# Nanobody variants against the energy transducer TonB from Flavobacteriaceae

An arginine on a short helix gives this site its character: it is positively charged, yet greasy side chains lie close by. Beside the helix runs a strand rich in hydrophobic residues, and a second strand contributes a glutamate. A binder here has to satisfy both charge and grease.

The target is the energy transducer TonB from Flavobacteriaceae, possibly one domain of it. TonB proteins pass energy from the inner membrane to transporters in the outer membrane. The binder is a nanobody, whose three variable loops (CDR1, CDR2 and CDR3) usually make most of the contacts.

Target sequence: MKYKVFLLVCIISFACFSQNPVREAIKNSNLQEIAFQLGLEPSSEQTIETSFTVDTDGTLINLKASSPYPELEMEGLNILKSVGKLQPREVGGELVTQDINLPIVFTVESKQSRLYRLRKVARRKQIEN

Starting nanobody sequence: QVQLVESGGGSVQPGGSLRLSCVVSGYTDDIVYVGWFRQVPGKGLEWVSGITRISGKIYYADSVKGRFTISQDNAKNTVYLQMNSLKPEDTAMYYCAADDIFLPGDIDLDYWGKGTQVTVSS

Predicted complex (target, then binder):
Amino acid sequence: MKYKVFLLVCIISFACFSQNPVREAIKNSNLQEIAFQLGLEPSSEQTIETSFTVDTDGTLINLKASSPYPELEMEGLNILKSVGKLQPREVGGELVTQDINLPIVFTVESKQSRLYRLRKVARRKQIEN
Amino acid sequence: QVQLVESGGGSVQPGGSLRLSCVVSGYTDDIVYVGWFRQVPGKGLEWVSGITRISGKIYYADSVKGRFTISQDNAKNTVYLQMNSLKPEDTAMYYCAADDIFLPGDIDLDYWGKGTQVTVSS
């Protein structure tokens, strides 16, 4: 297994960063706020069907997203745009393009989880003025 | 807090079967996905199979498709992995893990069990 400098830094710092840039893009996305503004049921499961091509240089091209809600569809595209480069597929020593179909499945945050998050944000504002 | 406890590991001869169980407890409202993972000593973690909690969508790694079956009983908060036609290369520590998002093949999940050993040898 090839080790990257990023992975080594993660081990040293004790604050391990994810090695999955797609997961990081989802975690940093606006999915939960969009779901709230749409009035989607707390604790319900939502799916954004995405697809893209990983080019031979790792660039994501041909980005597509599909959802019954246009706002989630747009956020699916924004997530893909924020990923950066991925490791391209290698076949027989050659880098090749790869088409990916990627369902993003998430749970709309519960009322309890949203209230906790909002309280945490409000507490931070009180500390900062 | 979410806790996961695996059971059902053991030793079996090639061609045999085992059924793993993963009991999920604690605050599970935000959990969307439970997956099975395995690790051979000295090698990296490998995703095996997973299932979404509400919709019940099922995913398998190519290496186990047709031999392993994942299922769930949400009344018992339990996810199962039926492993048939076991091979020596299936020997590993098996973990279940859970997360509030699902990406097929992702190994970076928030909650992990402690694992159960599966050994396939003649």
């Amino acid at each position: 297994m090839k080790y990257k400098v990023f992975l080594l830094v993660c081990i040293i710092s004790f604050a391990c960063f994810s090695q999955n840039p797609v997961r990081e893009a989802i975690k940093n996305s606006n999915l939960q706020e969009i779901a709230f503004q749409l009035g989607l049921e707390p604790s319900s499961e939502q799916t954004i069907e995405t697809s893209f091509t990983v080019d031979t240089d790792g660039t994501l091209i041909n980005l597509k997203a599909s959802s019954p809600y246009p706002e989630l569809e747009m956020e699916g595209l924004n997530i893909l745009k924020s990923v950066g480069k991925l490791q391209p597929r290698e076949v027989g020593g050659e880098l090749v393009t790869q088409d990916i179909n990627l369902p993003i499945v998430f749970t709309v945050e519960s009322k309890q989880s949203r209230l906790y998050r909002l309280r945490k944000v409000a507490r931070r504002k009180q500390i900062e003025n | 807090q979410v806790q996961l406890v695996e059971s059902g590991g053991g030793s079996v001869q090639p061609g045999g079967s085992l059924r793993l169980s993963c009991v999920v407890s604690g605050y599970t409202d935000d959990i969307v996905y439970v997956g099975w993972f395995r690790q051979v000593p000295g090698k990296g973690l490998e995703w095996v199979s997973g299932i979404t909690r509400i919709s019940g969508k099922i995913y398998y790694a190519d290496s186990v498709k047709g031999r392993f079956t994942i299922s769930q009983d949400n009344a018992k908060n339990t996810v199962y992995l039926q492993m048939n036609s076991l091979k020596p290369e299936d020997t590993a520590m098996y973990y279940c893990a859970a997360d509030d998002i699902f990406l097929p093949g992702d190994i970076d999940l928030d909650y992990w069990g402690k694992g159960t050993q599966v050994t396939v040898s003649s």

Numbering runs sequentially along each chain and does not follow an antibody scheme. The target's arginine is Arg23, the nearby greasy residues are Val22 and Ile26, the hydrophobic strand spans Leu102 to Thr107, and the glutamate is Glu45.

All structures and binding changes reported here are a model's predictions; none was observed in an experiment. Each variant was compared with the running best, which at first was the starting design. The model could not settle on how that design sits on the target, so its contacts were unknown.

## 1. Aspartate 29 to lysine, isoleucine 101 to asparagine

In CDR1, aspartate 29 to lysine reversed a charge. In CDR3, isoleucine 101 to asparagine replaced a greasy side chain with a polar one. What either original residue touched was unclear.

The predicted effect was negative, and the starting design was kept. The new residues had no reliable placement either. Losing a hydrophobic side chain at 101 may have hurt, but the two changes cannot be separated.

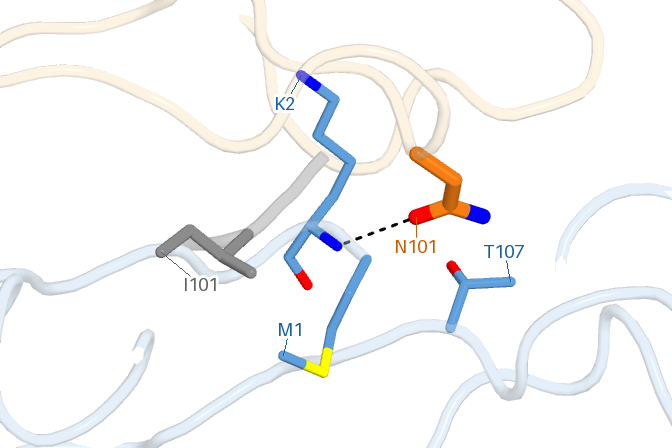
Isoleucine 101 to asparagine, old side chain gray, new one orange, and target Met1, Lys2 and Thr107 blue, with the old binder laid onto the new pose. The close-ups each come from a single predicted structure, whose polar contacts are dashed; the description keeps to bonds found in a majority of the models.

## 2. Aspartate 29 to tyrosine, isoleucine 54 to arginine

Aspartate 29 to tyrosine put a large aromatic ring in CDR1, while isoleucine 54 to arginine brought a long, positively charged side chain to CDR2. The original contacts were again unresolved.

This variant underperformed the starting design in silico, so neither change was carried forward. With no dependable pose, the contacts do not explain the result.

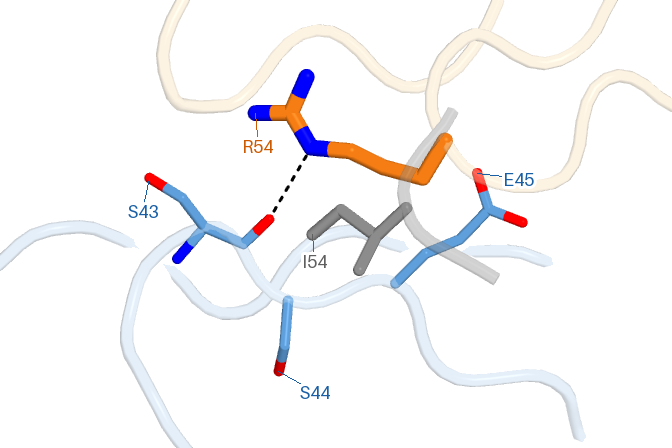
Isoleucine 54 to arginine, with target Ser43, Ser44 and Glu45.

## 3. Threonine 52 to tyrosine, isoleucine 101 to aspartate

Threonine 52 to tyrosine enlarged a small polar residue in CDR2. Isoleucine 101 to aspartate placed a negative charge in CDR3. Neither original residue had a trustworthy contact.

The pair was predicted to diminish binding, and the starting design remained the running best. The new contacts were unresolved too. As with asparagine, a polar residue had replaced the greasy one at 101, a possible but unisolated cause.

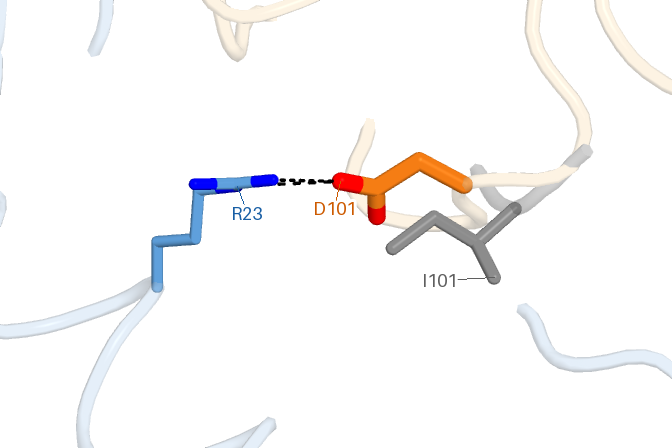
Isoleucine 101 to aspartate, with target Arg23 and the old binder laid onto the new pose.

## 4. Tyrosine 27 to alanine

Tyrosine 27 to alanine, a single change in CDR1, cut a large aromatic side chain back to a methyl group. The tyrosine's own contacts were unknown.

No clear change in binding was predicted, and the running best kept its tyrosine. Ala27 made no lasting contact with the target, which suggests that the aromatic ring mattered little in this early context.

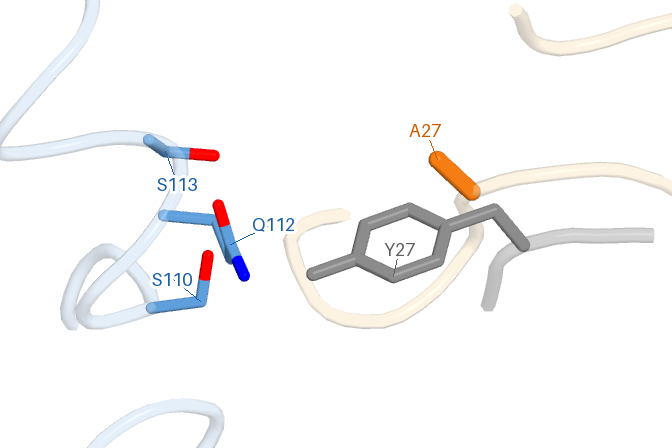
Tyrosine 27 to alanine, with target Ser110, Gln112 and Ser113.

## 5. Phenylalanine 102 to leucine, aspartate 106 to tyrosine

Both changes fell in CDR3. Phenylalanine 102 to leucine gave up an aromatic ring, and aspartate 106 to tyrosine exchanged a negative charge for one. The originals' contacts could not be read.

In silico, the variant did worse than the running best and was set aside. Its own contacts were equally uncertain. Removing an acid near a site that contains Arg23 may have been costly, though the change at 102 is not excluded.

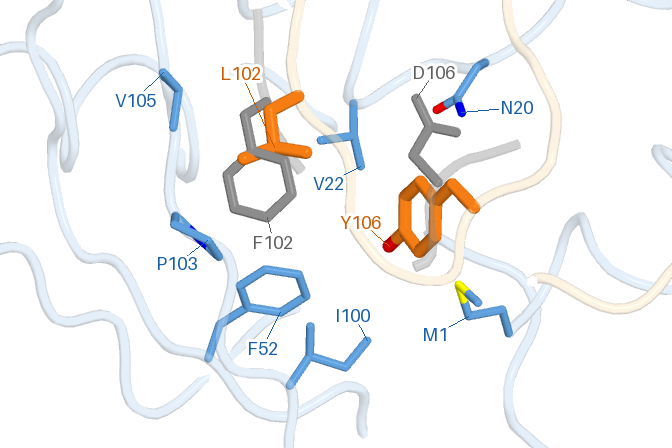
Phenylalanine 102 to leucine and aspartate 106 to tyrosine, with target Met1, Asn20, Val22, Phe52, Ile100, Pro103 and Val105.

## 6. Aspartate 30 to asparagine, aspartate 110 to asparagine

Aspartate 30 to asparagine in CDR1 and aspartate 110 to asparagine in CDR3 each removed a negative charge while nearly preserving size. No original contact was established.

The predicted effect was neutral, and the starting design stayed in place. The contacts remained unresolved, so the most that can be inferred is that these two charges, taken together, were not decisive in this context.

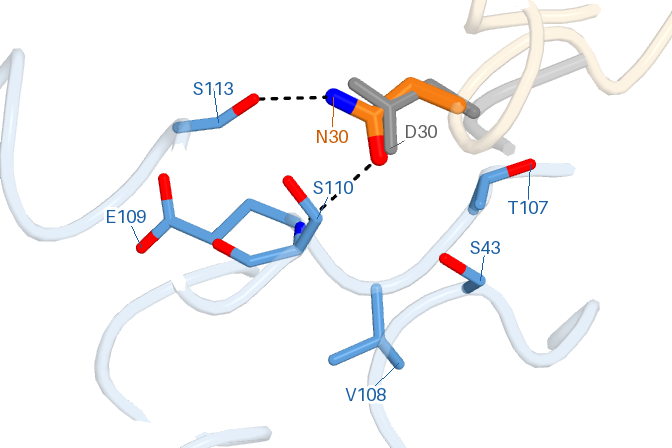
Aspartate 30 to asparagine, with target Ser43, Thr107, Val108, Glu109, Ser110 and Ser113.

## 7. Aspartate 100 to lysine, leucine 103 to isoleucine

Aspartate 100 to lysine reversed a charge in CDR3, and leucine 103 to isoleucine altered only the branching of a greasy side chain. The old contacts were still undefined.

The variant outperformed the starting design in silico and became the running best. Lys100 lightly touched the target's Val105, Phe106 and Thr107. Ile103 nestled against target Val22, Arg23, Ile26, Leu102 and Ile104, a largely hydrophobic patch that probably suits it. Neither change can claim the gain alone.

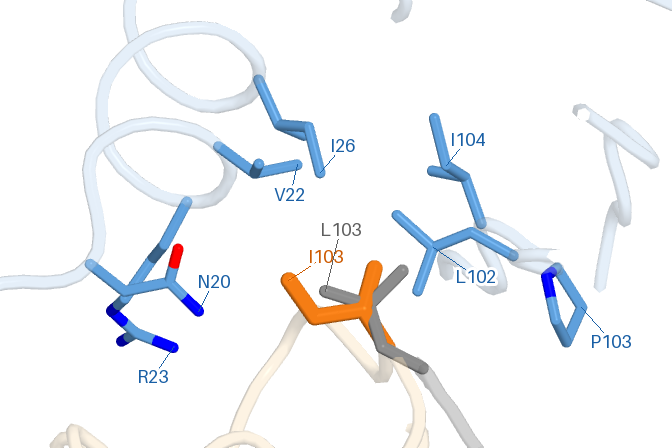
Leucine 103 to isoleucine, with target Asn20, Val22, Arg23, Ile26, Leu102, Pro103 and Ile104.

## 8. Arginine 53 to threonine, isoleucine 54 to lysine

Both changes were in CDR2. Before arginine 53 to threonine, Arg53 made only slight contact with the target's Glu45. Before isoleucine 54 to lysine, Ile54 lay against target Ser44 and Glu45.

The pair was predicted to boost binding and was carried forward. Thr53 had no steady contact, but the Lys54 side chain hydrogen-bonded to the backbone of target Ser43 and rested against Ser43 and Glu45. The pose shifted, adding hydrogen bonds from Asp30 to target Ser110 and between the backbones of Lys100 and target Thr107. A positive lysine plausibly suits the surroundings of a negative glutamate better than isoleucine does.

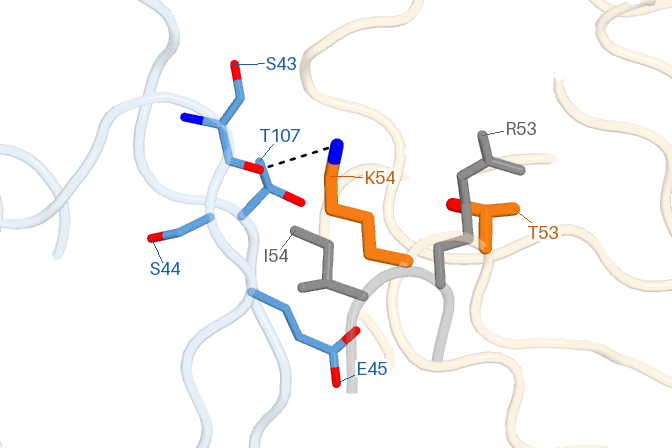
Arginine 53 to threonine and isoleucine 54 to lysine, with target Ser43, Ser44, Glu45 and Thr107.

## 9. Aspartate 29 to threonine, glycine 105 to valine

Aspartate 29 to threonine removed a charge from a CDR1 residue that lightly touched target Ser43, Thr107 and Ser110. Glycine 105 to valine added bulk in CDR3, where the glycine had no steady target contact.

The predicted effect was strongly negative, and the running best was unchanged. Thr29 kept light contact with Ser43 and Thr107, Val105 touched nothing steadily, and Pro104 gained contact with target Leu102. These contacts do not account for so large a loss. Valine may have stiffened a loop that needs glycine's flexibility.

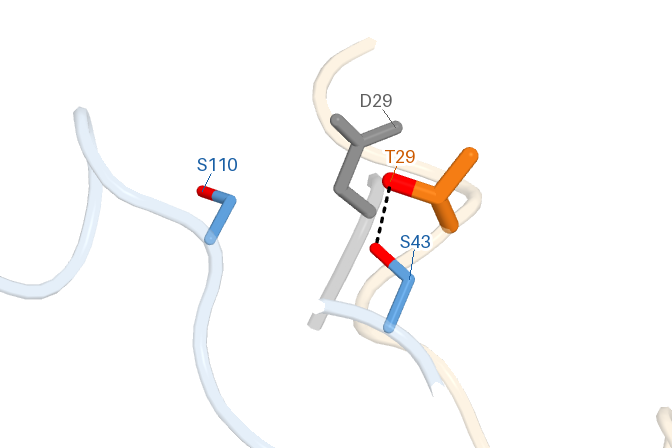
Aspartate 29 to threonine, with target Ser43 and Ser110.

## 10. Aspartate 29 to tyrosine, isoleucine 31 to valine

Aspartate 29 to tyrosine returned, now on the newer background, where Asp29 lightly touched target Ser43, Thr107 and Ser110. Isoleucine 31 to valine slightly shortened a CDR1 side chain that grazed Thr107.

The variant fell below the running best in silico and was dropped. Tyr29 gained a backbone hydrogen bond to target Ser43 and lay against it, and Val31 still grazed Thr107, but Asp30 lost its hydrogen bond to Ser110. Loss of the acid at 29 may have contributed; the pairing leaves this open.

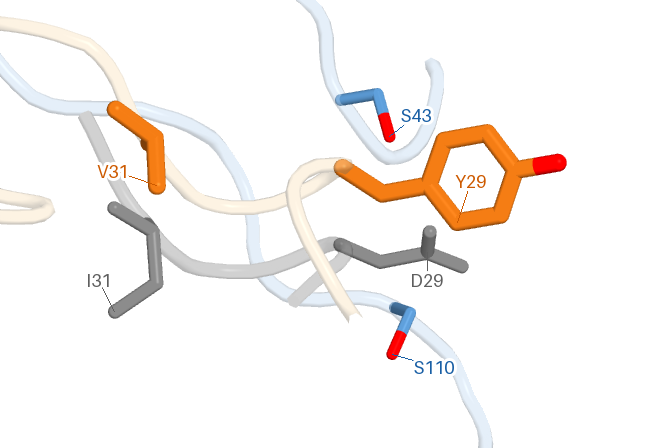
Aspartate 29 to tyrosine and isoleucine 31 to valine, with target Ser43 and Ser110.

## 11. Tyrosine 33 to valine

Tyrosine 33 to valine replaced a large aromatic residue in CDR1 with a small greasy one. Tyr33 had no steady contact with the target.

Binding was predicted to improve, and the change joined the running best. Val33 made no steady contact either, so its effect was indirect. The pose shifted, bringing the neighboring Val32 against target Val105, while a salt bridge between Asp110 and target Lys27 disappeared. The smaller side chain may have given the loop room to resettle.

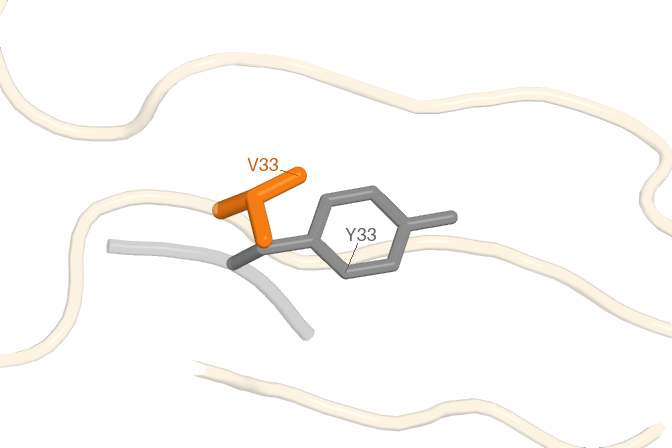
Tyrosine 33 to valine, with no target residue close enough to be drawn.

## 12. Valine 32 to asparagine, lysine 54 to tyrosine

Valine 32 to asparagine altered a CDR1 residue resting on target Glu45, Val105 and Phe106. Lysine 54 to tyrosine removed the CDR2 side chain that hydrogen-bonded to the backbone of Ser43 and lay against Ser43 and Glu45.

The variant was predicted to diminish binding greatly, and both changes were rejected. The model no longer found a dependable pose. Polar asparagine is probably a poor match for Val105 and Phe106, but the lost lysine could matter as much.

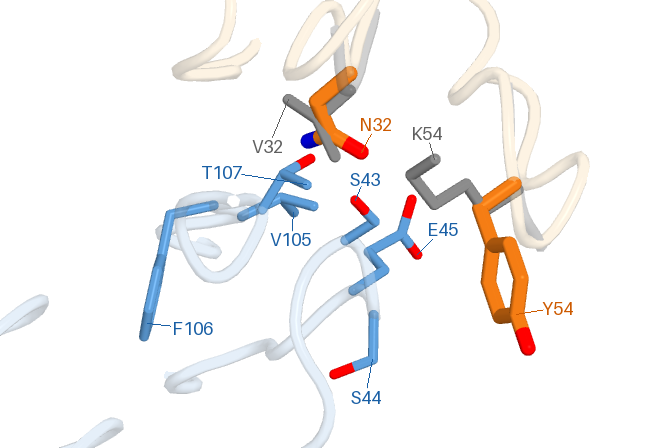
Valine 32 to asparagine and lysine 54 to tyrosine, with target Ser43, Ser44, Glu45, Val105, Phe106 and Thr107.

## 13. Serine 55 to asparagine, isoleucine 101 to leucine

Before serine 55 to asparagine, Ser55 in CDR2 hydrogen-bonded to target Glu45 through both its backbone and its side chain. Before isoleucine 101 to leucine, Ile101 in CDR3 lay against target Ile26.

The predicted effect was positive, and both changes were carried forward. Asn55 kept the backbone bond and rested on Glu45, while Leu101 reached Arg23 as well as Ile26. In the shifted pose, Thr52 and the backbone of Lys54 also hydrogen-bonded to Glu45. Bonds from Tyr27 and Asp30 to Ser110, and from Asp29 to Ser43, were lost. The denser contact around Glu45 may have outweighed them.

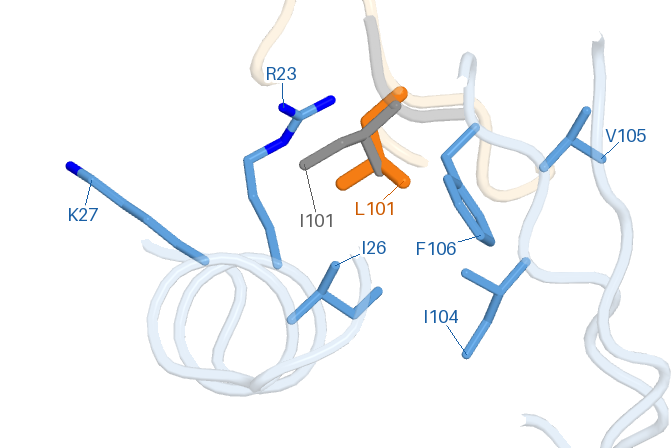
Isoleucine 101 to leucine, with target Arg23, Ile26, Lys27, Ile104, Val105 and Phe106.

## 14. Isoleucine 103 to valine

Isoleucine 103 to valine, made alone, trimmed one carbon from a CDR3 side chain set against target Val22, Arg23, Ile26 and Leu102.

This variant underperformed in silico, and isoleucine was retained. Val103 touched only Leu102 and Ile104, and Asp108 lost its contact with target Ser18. The shorter side chain probably filled the greasy patch less well.

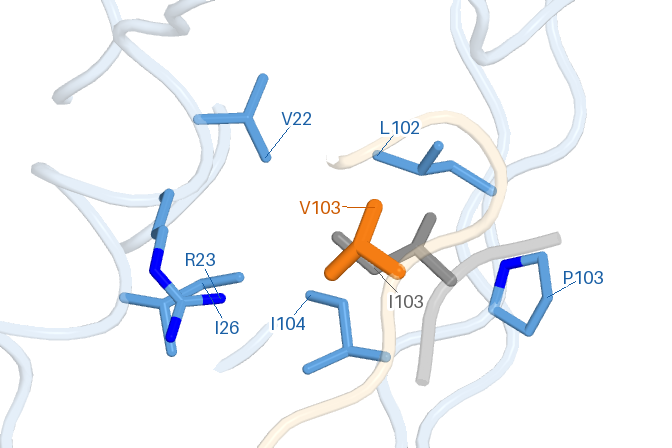
Isoleucine 103 to valine, with target Val22, Arg23, Ile26, Leu102, Pro103 and Ile104.

## 15. Aspartate 29 to glutamate, asparagine 55 to arginine

Aspartate 29 to glutamate lengthened an acid that lightly touched target Ser43 and Thr107. Asparagine 55 to arginine put a long positive side chain where Asn55 had a backbone hydrogen bond to Glu45 and lay against it.

Predicted binding was essentially unchanged, and the running best stood. Glu29 hydrogen-bonded to Ser43 and lay against Ser110. Arg55 kept the backbone bond, and its side chain added one to the backbone of Glu45. Asp106 also came to rest on Arg23. Why these extra contacts brought no gain is not evident from the pose.

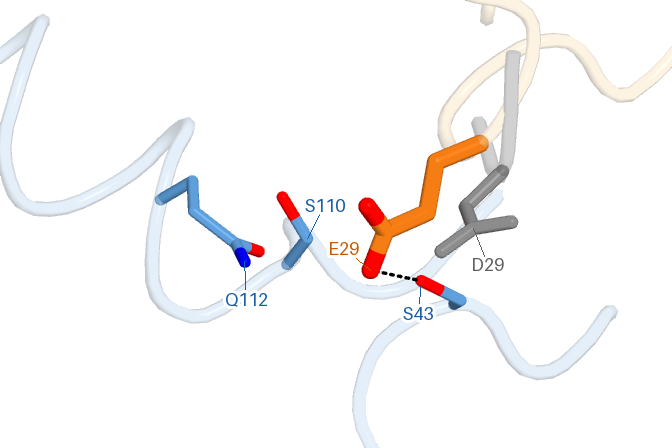
Aspartate 29 to glutamate, with target Ser43, Ser110 and Gln112.

## The best design

The overall best was the variant completed by asparagine 55 and leucine 101. It also carried Val33, Thr53, Lys54, Lys100 and Ile103, and its predicted improvement over the start was large.

Final nanobody sequence: QVQLVESGGGSVQPGGSLRLSCVVSGYTDDIVVVGWFRQVPGKGLEWVSGITTKNGKIYYADSVKGRFTISQDNAKNTVYLQMNSLKPEDTAMYYCAADKLFIPGDIDLDYWGKGTQVTVSS

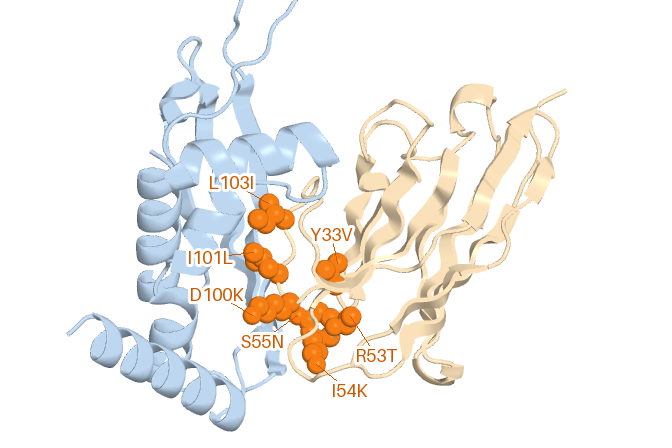
The whole final complex, target pale blue and binder pale orange, with side chains that differ from the start shown as orange spheres.

## What this target wants from a binder

The predictions favor acids facing the target's Arg23. In the final model, Asp99 and Asp106 formed salt bridges with it, and Asp106 and Asp108 also hydrogen-bonded around Asn20. Replacing Asp106 with tyrosine accompanied a loss, though phenylalanine 102 changed too.

Beside that charge, the helix and strand call for well-fitted grease. Position 103 favored isoleucine, and the valine variant, tested alone, was worse. Position 101 appears to want leucine or isoleucine; asparagine and aspartate both appeared in weaker variants, always with a partner change. Val32 suited Glu45, Val105 and Phe106, and valine at 33 helped without touching the target.

Around Glu45, the model favored a polar CDR2: Thr52, Lys54 and Asn55 all hydrogen-bonded to it, while Lys57 reached Thr47. Arginine at 55 looked tolerable. Lysine was the favored choice at 54, whereas arginine and tyrosine there came in losing pairs.

The predictions advise against swapping the acid at 29 for lysine, threonine or tyrosine, against adding bulk at Gly105, and against a polar residue at 32. Each of those warnings rests on paired changes and remains provisional.